# Designing a nanobody against a Lachnospiraceae acetyltransferase

The target was a GNAT family acetyltransferase from Lachnospiraceae.

Target sequence: MITDHNLPLNYIKKENLTGSYQGMRFMFTKEEEGLLVYIWPEPYCFEKTEDAKKTAKLFDFSEEGKLAAIDWMNEQYQARKSEWQSAVDY

Starting nanobody, numbered sequentially along the chain: QVQLQESGGGLVQAGGSLRLSCAASGTTEPPFWSGWYRQAPGKEREFVATIILNGSPKYADSVKGRFTISRDNAKNTVYLQMNSLKPEDTAVYYCAVRPSPTSKTRYWGQGTQVTVSS

All structures and binding effects described here were predicted by computation, not measured in a laboratory.

## Trial 1: R106L

R106L, in the binder's CDR3, brought a large predicted loss. Arg106 had formed a salt bridge with the target's Glu33, and with leucine there the nanobody could no longer be placed reliably on the target. Leucine cannot pair with a carboxylate, so losing the positive charge is a likely cause. The starting design remained the incumbent, the best design so far.

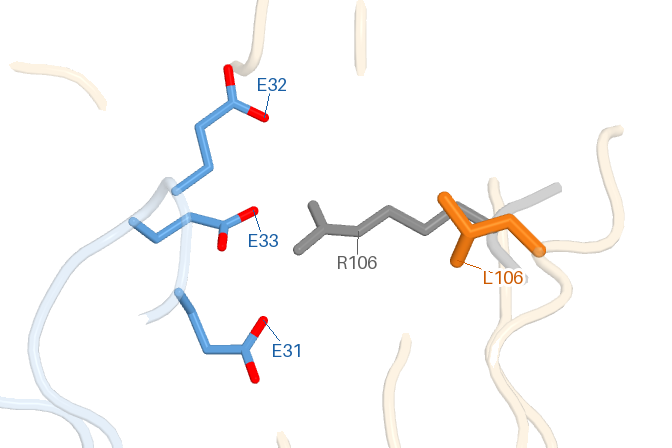
R106L near the target's Glu31, Glu32 and Glu33, with the old side chain in gray, the new one in orange and target residues in blue. Dashes in these pictures mark polar contacts in a single prediction; the text follows the consensus of the predictions, so the two can differ.

## Trial 2: K58R

With K58R in CDR2, the modelled interface deteriorated sharply. The binder's Lys58 had hydrogen-bonded to the backbone of target Glu33, rested against Leu58 and Phe59, and formed a salt bridge with Asp60. The arginine variant had no dependable binding geometry. Since the charge was preserved, arginine's longer reach and broad tip may have been the problem. Lys58 stayed.

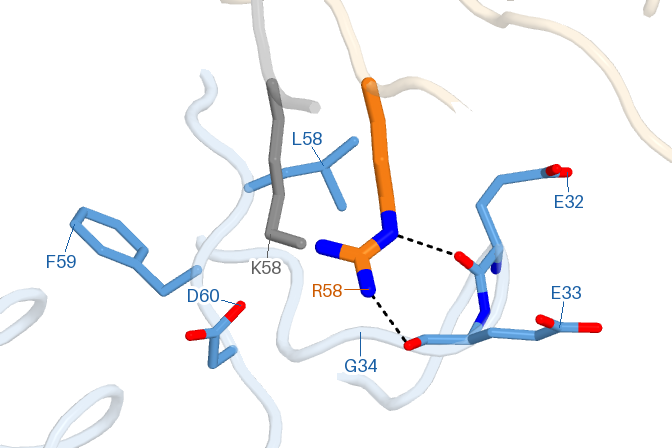
K58R among target residues including Glu33, Leu58, Phe59 and Asp60.

## Trial 3: P57T

P57T, also in CDR2, was predicted to be beneficial and gave a new incumbent. Neither proline nor threonine touched the target consistently, but contacts appeared elsewhere. The binder's Ile52 settled against target Ala56, Asn54 hydrogen-bonded to the backbone of that alanine, and Ser100 hydrogen-bonded to target Asp51. Proline restricts the backbone, so replacing it may have let CDR2 sit better along the target's strand.

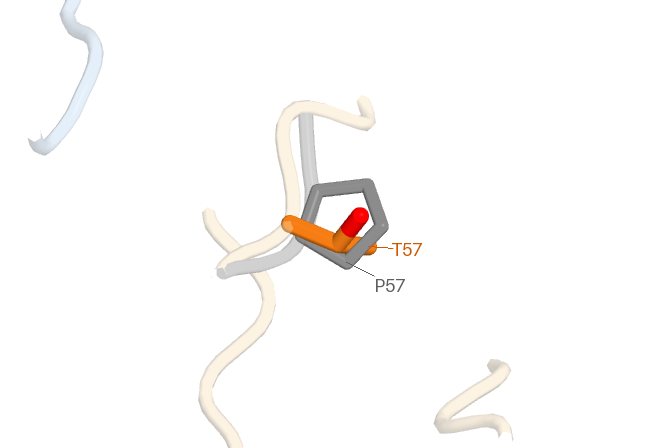
P57T, with no target residue close enough to be drawn.

## Trial 4: K104R

Computed binding went down with K104R in CDR3. The binder's Lys104 had made a salt bridge with target Glu31, whereas arginine only grazed Asn16.

Other contacts shifted too. The binder's Pro101 and Thr102 gained contacts with target Phe46 and Glu47, respectively, and Arg106 paired with Glu32. However, Trp33 left target Leu58, Ile52 left Lys57, and Arg98 lost a hydrogen bond to Tyr38. A positive charge apparently helps here only if it reaches its partner. The incumbent kept lysine.

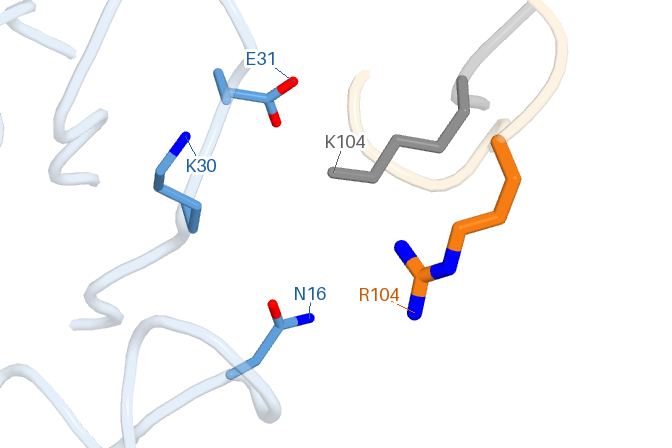
K104R with the target's Asn16, Lys30 and Glu31.

## Trial 5: F32Y

The CDR1 substitution F32Y was predicted to be deleterious and was dropped. Tyrosine lay against the target's Tyr38 and Ala56 just as phenylalanine had. Although the binder's Pro101 gained contact with target Phe46, the hydrogen bonds from Arg98 to target Tyr38 and from Ser100 to target Asp51 disappeared. The added hydroxyl found no partner on the target and may have disturbed the neighboring CDR3.

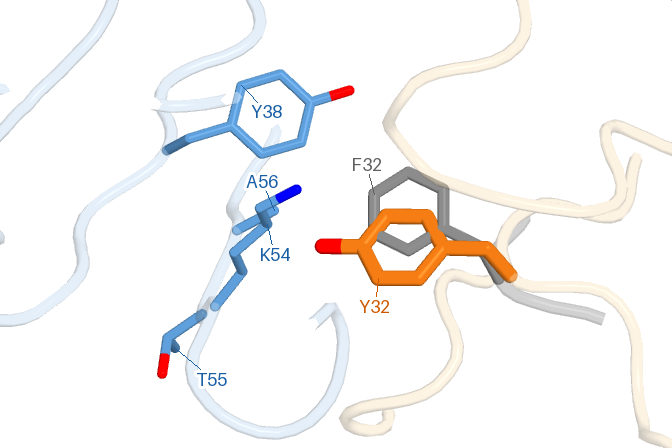
F32Y beside the target's Tyr38, Lys54, Thr55 and Ala56.

## Trial 6: W33R

W33R in CDR1 sent computed binding far down, leaving the incumbent unchanged. The binder's Trp33 had covered the target's Glu33, Leu36 and Leu58, while the arginine variant yielded no trustworthy complex. Arginine might seem suited to the nearby glutamates, but the site also contains leucines, and a charge pressed against them is probably costly to strip of water.

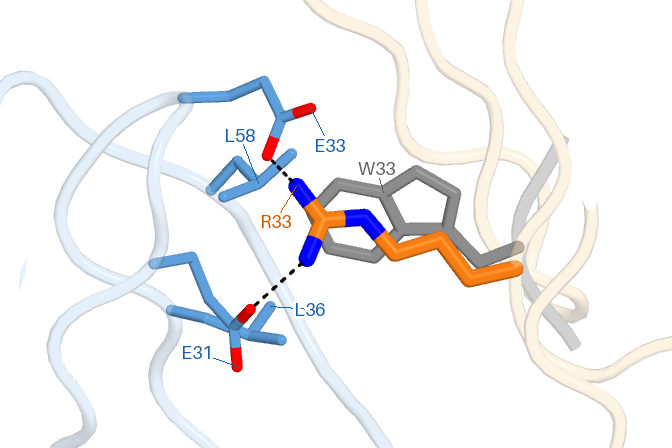
W33R facing the target's Glu31, Glu33, Leu36 and Leu58.

## Trial 7: W33E

The opposite charge, W33E, produced a predicted loss and was not retained. The new glutamate gave up tryptophan's contacts and sat against the target's Glu31, bringing like charges together. In the binder's framework, Phe47 gained contact with target Glu32, but Tyr37 lost its hold on Glu33 and Arg45 lost a salt bridge with Glu32. Repulsion from this acidic stretch plausibly added to the cost of losing a nonpolar side chain.

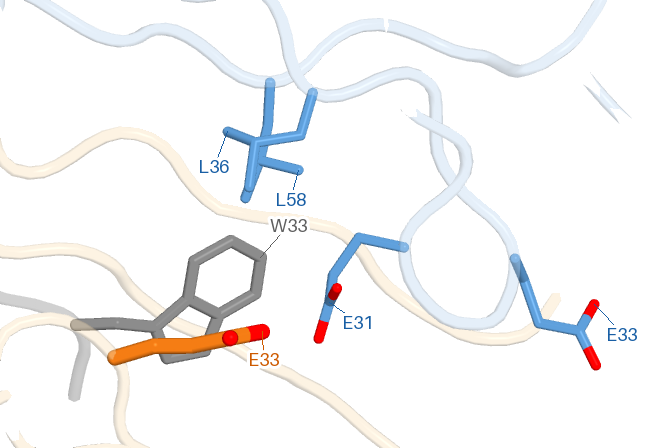
W33E with the target's Glu31, Glu33, Leu36 and Leu58.

## Trial 8: R98Y

R98Y in CDR3 was predicted to be strongly deleterious. The binder's Arg98 had linked two target residues, with a salt bridge to Glu31 and a hydrogen bond to Tyr38. With tyrosine, the nanobody's placement became uncertain. A neutral ring can neither make that salt bridge nor reproduce arginine's spread of hydrogen-bond donors, which may explain the result. Arg98 was kept.

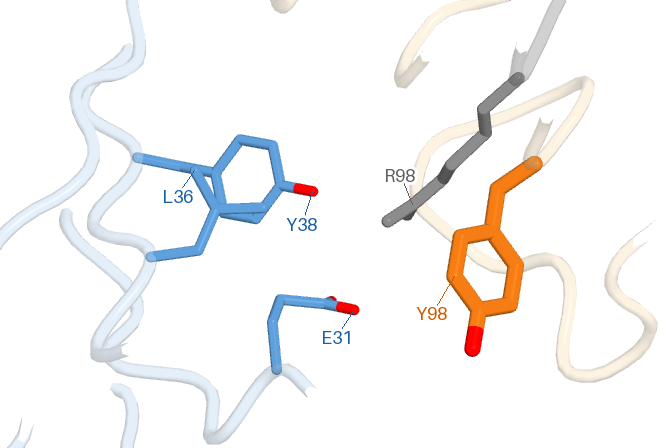
R98Y near the target's Glu31, Leu36 and Tyr38.

## Trial 9: F32K

F32K led to a steep predicted loss and was discarded. The binder's Phe32 had offered a flat, nonpolar face to target Tyr38 and Ala56, and the lysine variant had no reliable bound arrangement. Taken with F32Y, this suggests that the site prefers a fully nonpolar side chain, tolerating a hydroxyl poorly and a charge even less.

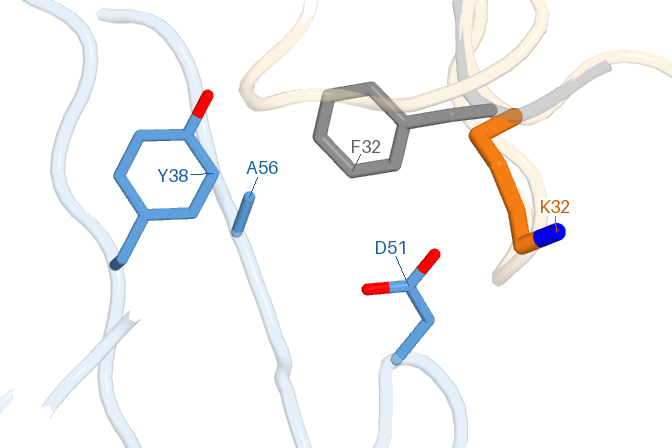
F32K, with the variant laid onto the earlier design's pose, beside the target's Tyr38, Asp51 and Ala56.

## Trial 10: R98K

The modelled interface deteriorated greatly with R98K, so arginine stayed. Lysine preserved the salt bridge with target Glu31 but not the hydrogen bond to Tyr38. The binder's Lys104 also lost Glu31, Ser100 lost target Asp51, and Trp33 lost target Leu58. New contacts from Pro101 to target Phe46 and from Arg106 to target Glu32 did not compensate.

Charge alone was evidently insufficient. Arginine's branched guanidinium group can engage Glu31 and Tyr38 together, and may thereby organize the contacts around it.

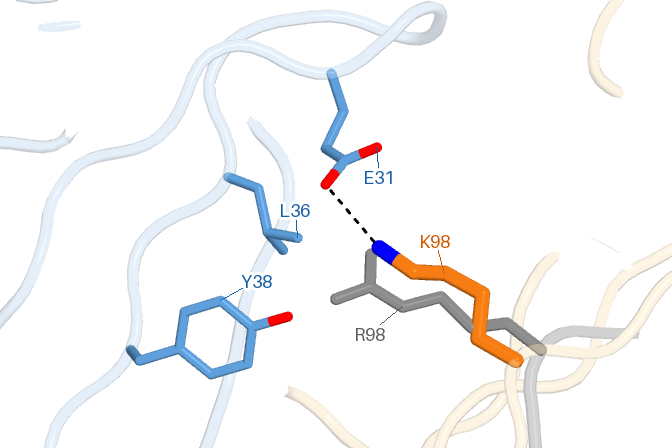
R98K with the target's Glu31, Leu36 and Tyr38.

## Trial 11: W33M

W33M delivered a predicted gain and joined P57T in the incumbent. Of tryptophan's target partners, Glu33, Leu36 and Leu58, methionine retained only Glu33. Meanwhile the binder's Thr50 and Ile52 both came against target Leu58, and Tyr37 reached Glu32. A slimmer, flexible side chain may have let these neighbors close in, while avoiding the charge that arginine and glutamate had introduced.

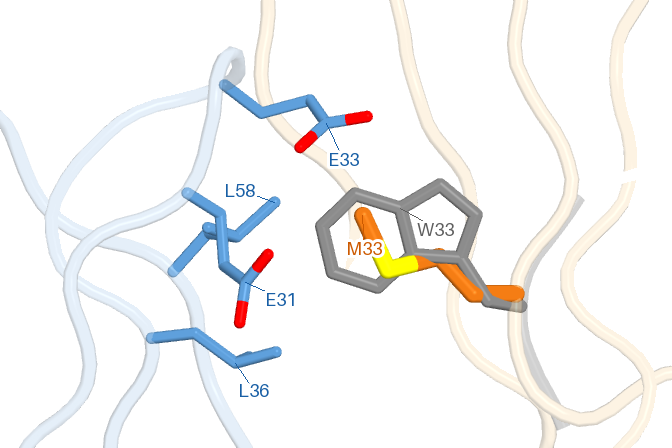
W33M among the target's Glu31, Glu33, Leu36 and Leu58.

## Trial 12: K58H

K58H was predicted to be neutral, and the incumbent stood. Histidine kept the hydrogen bond to the backbone of target Glu33 and the contacts with Leu58 and Asp60. It gave up the Asp60 salt bridge and the Phe59 contact, but lay against Glu33 and Gly34. Nearby, the binder's Met33 shifted from target Glu33 to Glu31, while Tyr37 traded its Glu33 contacts for a hydrogen bond to Glu32.

Since histidine was tolerated and arginine was not, fit and the backbone hydrogen bond may matter more here than charge.

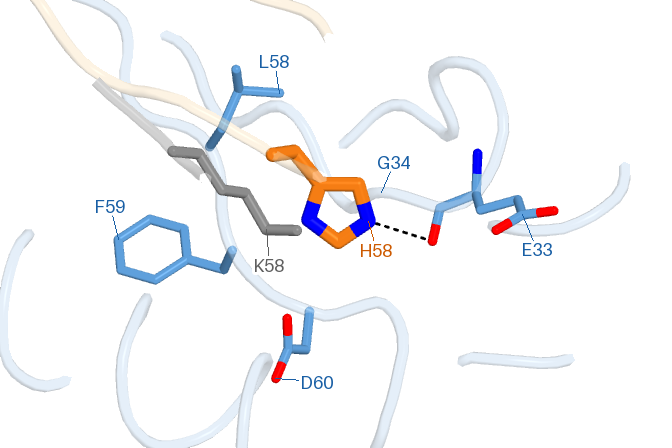
K58H with the target's Glu33, Gly34, Leu58, Phe59 and Asp60.

## Trial 13: S56I

Computed binding dropped heavily with S56I in CDR2, which was not adopted. The binder's Ser56 had only brushed the target's Ala56, Lys57 and Leu58, yet isoleucine left the complex without a credible arrangement. Such light contacts do not explain so large an effect. Isoleucine branches next to the backbone, so it may have crowded the target's strand or strained the loop.

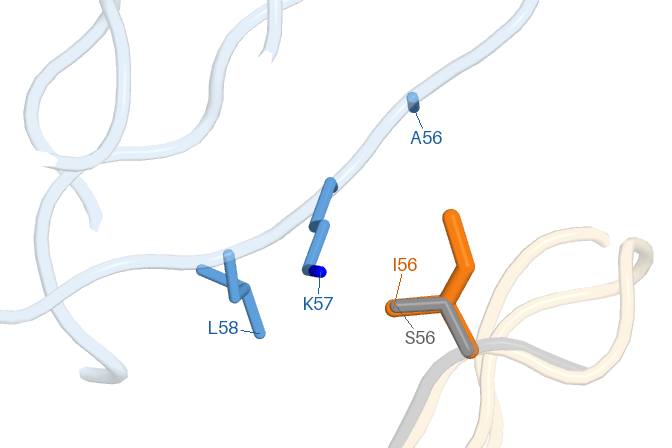
S56I, with the variant laid onto the earlier design's pose, next to the target's Ala56, Lys57 and Leu58.

## Trial 14: S56L

S56L gave a predicted loss, though a smaller one than S56I. Leucine rested against the target's Lys57, replacing serine's glancing contacts, and nothing else changed appreciably. The contacts do not account for the loss, but both substitutions are consistent with a position that favors a small or polar residue. Ser56 remained.

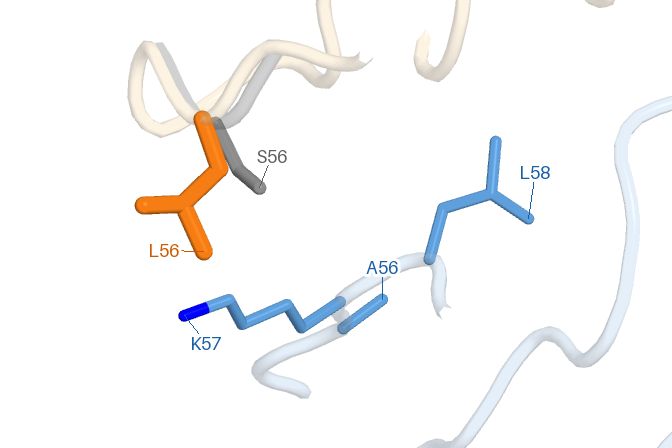
S56L alongside the target's Ala56, Lys57 and Leu58.

## Trial 15: I52L

With I52L in CDR2, the modelled interface improved, and this variant became the incumbent. Isoleucine had touched the target's Ala56, Lys57 and Leu58, and leucine kept only Ala56 and Lys57. The binder's Met33 also lost contact with target Glu33. With no new contact to explain the gain, one possibility is that leucine, which branches farther from the backbone, fitted the strand with less strain.

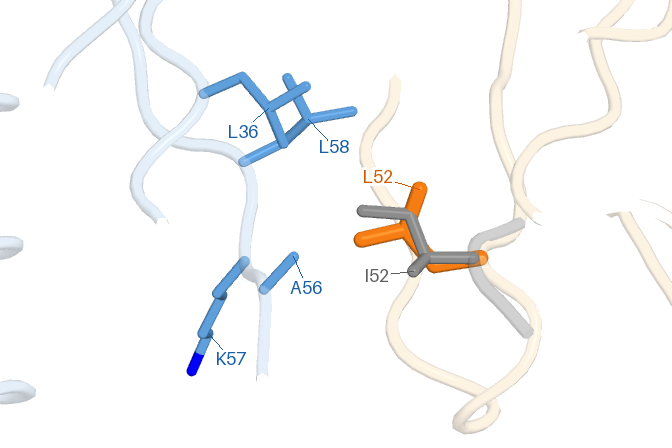
I52L with the target's Leu36, Ala56, Lys57 and Leu58.

## Trial 16: T28S

T28S in CDR1 left computed binding essentially unchanged and was not carried forward. Neither side chain made lasting contact with the target. Removing a methyl group away from the interface, while keeping the hydroxyl, would be expected to matter little.

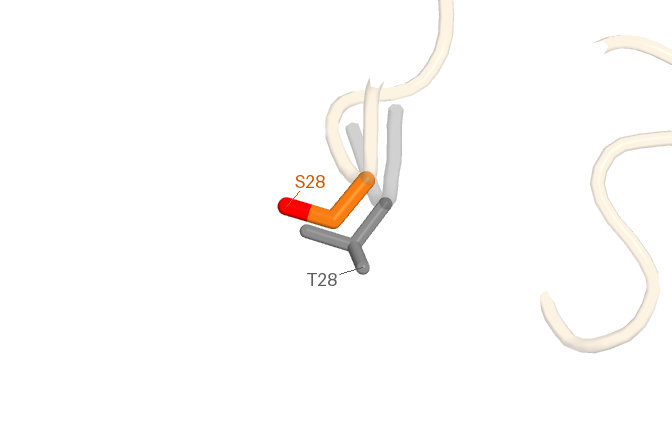
T28S, with no target residue near enough to be shown.

## Trial 17: T50Y

T50Y in CDR2 was predicted to be deleterious, so threonine stayed. The binder's Thr50 had touched target Leu58. Tyrosine kept that contact, extended to Glu31 and Glu32, and hydrogen-bonded to the Glu31 backbone.

The surrounding framework rearranged, however. Tyr37 exchanged its contacts with target Glu33 for a hydrogen bond to Glu32, and Arg45 lost its salt bridge with Glu32. The large ring may have displaced the acidic loop, costing more than its own contacts were worth.

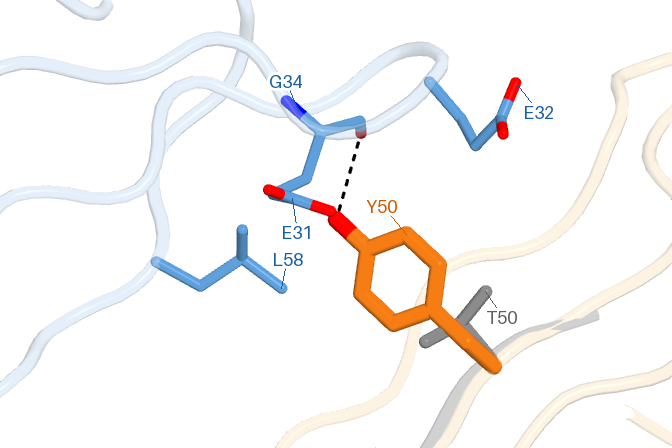
T50Y, with the old binder laid onto the new pose, near the target's Glu31, Glu32, Gly34 and Leu58.

## Trial 18: M33K

M33K resulted in a predicted loss, and the incumbent was retained. The binder's Met33, by now resting on target Leu36, gave way to a lysine that formed salt bridges with Glu31 and Glu33. But Arg106 lost target Glu31 and picked up Glu32, Arg98 lost its hydrogen bond to target Tyr38, and Tyr37 no longer lay against Glu33.

Lysine seems to have competed for glutamates that already had partners, while giving up a nonpolar contact. Every charged residue tried at this position fared worse than the uncharged one it replaced.

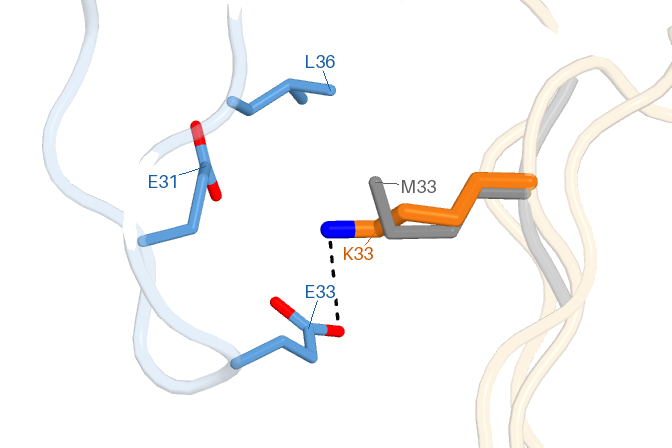
M33K with the target's Glu31, Glu33 and Leu36.

## The final design and what this target wants

The best design carried W33M+I52L+P57T. It showed a large predicted gain over the start, with moderate confidence in the modelled interface.

Final sequence: QVQLQESGGGLVQAGGSLRLSCAASGTTEPPFMSGWYRQAPGKEREFVATILLNGSTKYADSVKGRFTISRDNAKNTVYLQMNSLKPEDTAVYYCAVRPSPTSKTRYWGQGTQVTVSS

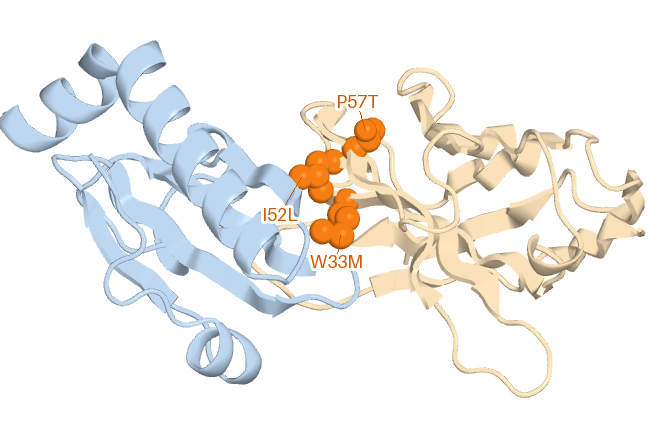
The whole final complex, with the target in pale blue, the binder in pale orange and the side chains that differ from the start as orange spheres.

The predictions favor a binder that meets the target's Glu31, Glu32 and Glu33 with precisely placed positive charges. In CDR3, that means Arg98 bridging Glu31 and Tyr38, Lys104 pairing with Glu31, and Arg106 pairing with Glu31 and Glu33. Binder position 58 suits lysine or histidine, either of which can hydrogen-bond to the Glu33 backbone. The framework's Tyr37, Arg45 and Phe47 also contact this acidic stretch, while CDR3's Ser100, Pro101 and Thr102 reach toward target Asp51 and Phe46, although none of these was varied.

Over the target's Leu36, Tyr38 and the strand from Ala56 to Leu58, the predictions favor well-fitting, uncharged side chains: phenylalanine at binder position 32, methionine at 33, a compact threonine at 50 and leucine at 52. They also prefer serine at 56 and threonine over proline at 57, where any benefit seems indirect.

The changes they disfavor are a hydroxyl or charge at binder position 32, a charge at 33, extra bulk at 50 or 56, and leucine in place of the charge at 106. Even swaps between lysine and arginine, at 58, 98 and 104, were predicted to weaken binding, so side-chain shape deserves as much attention as charge.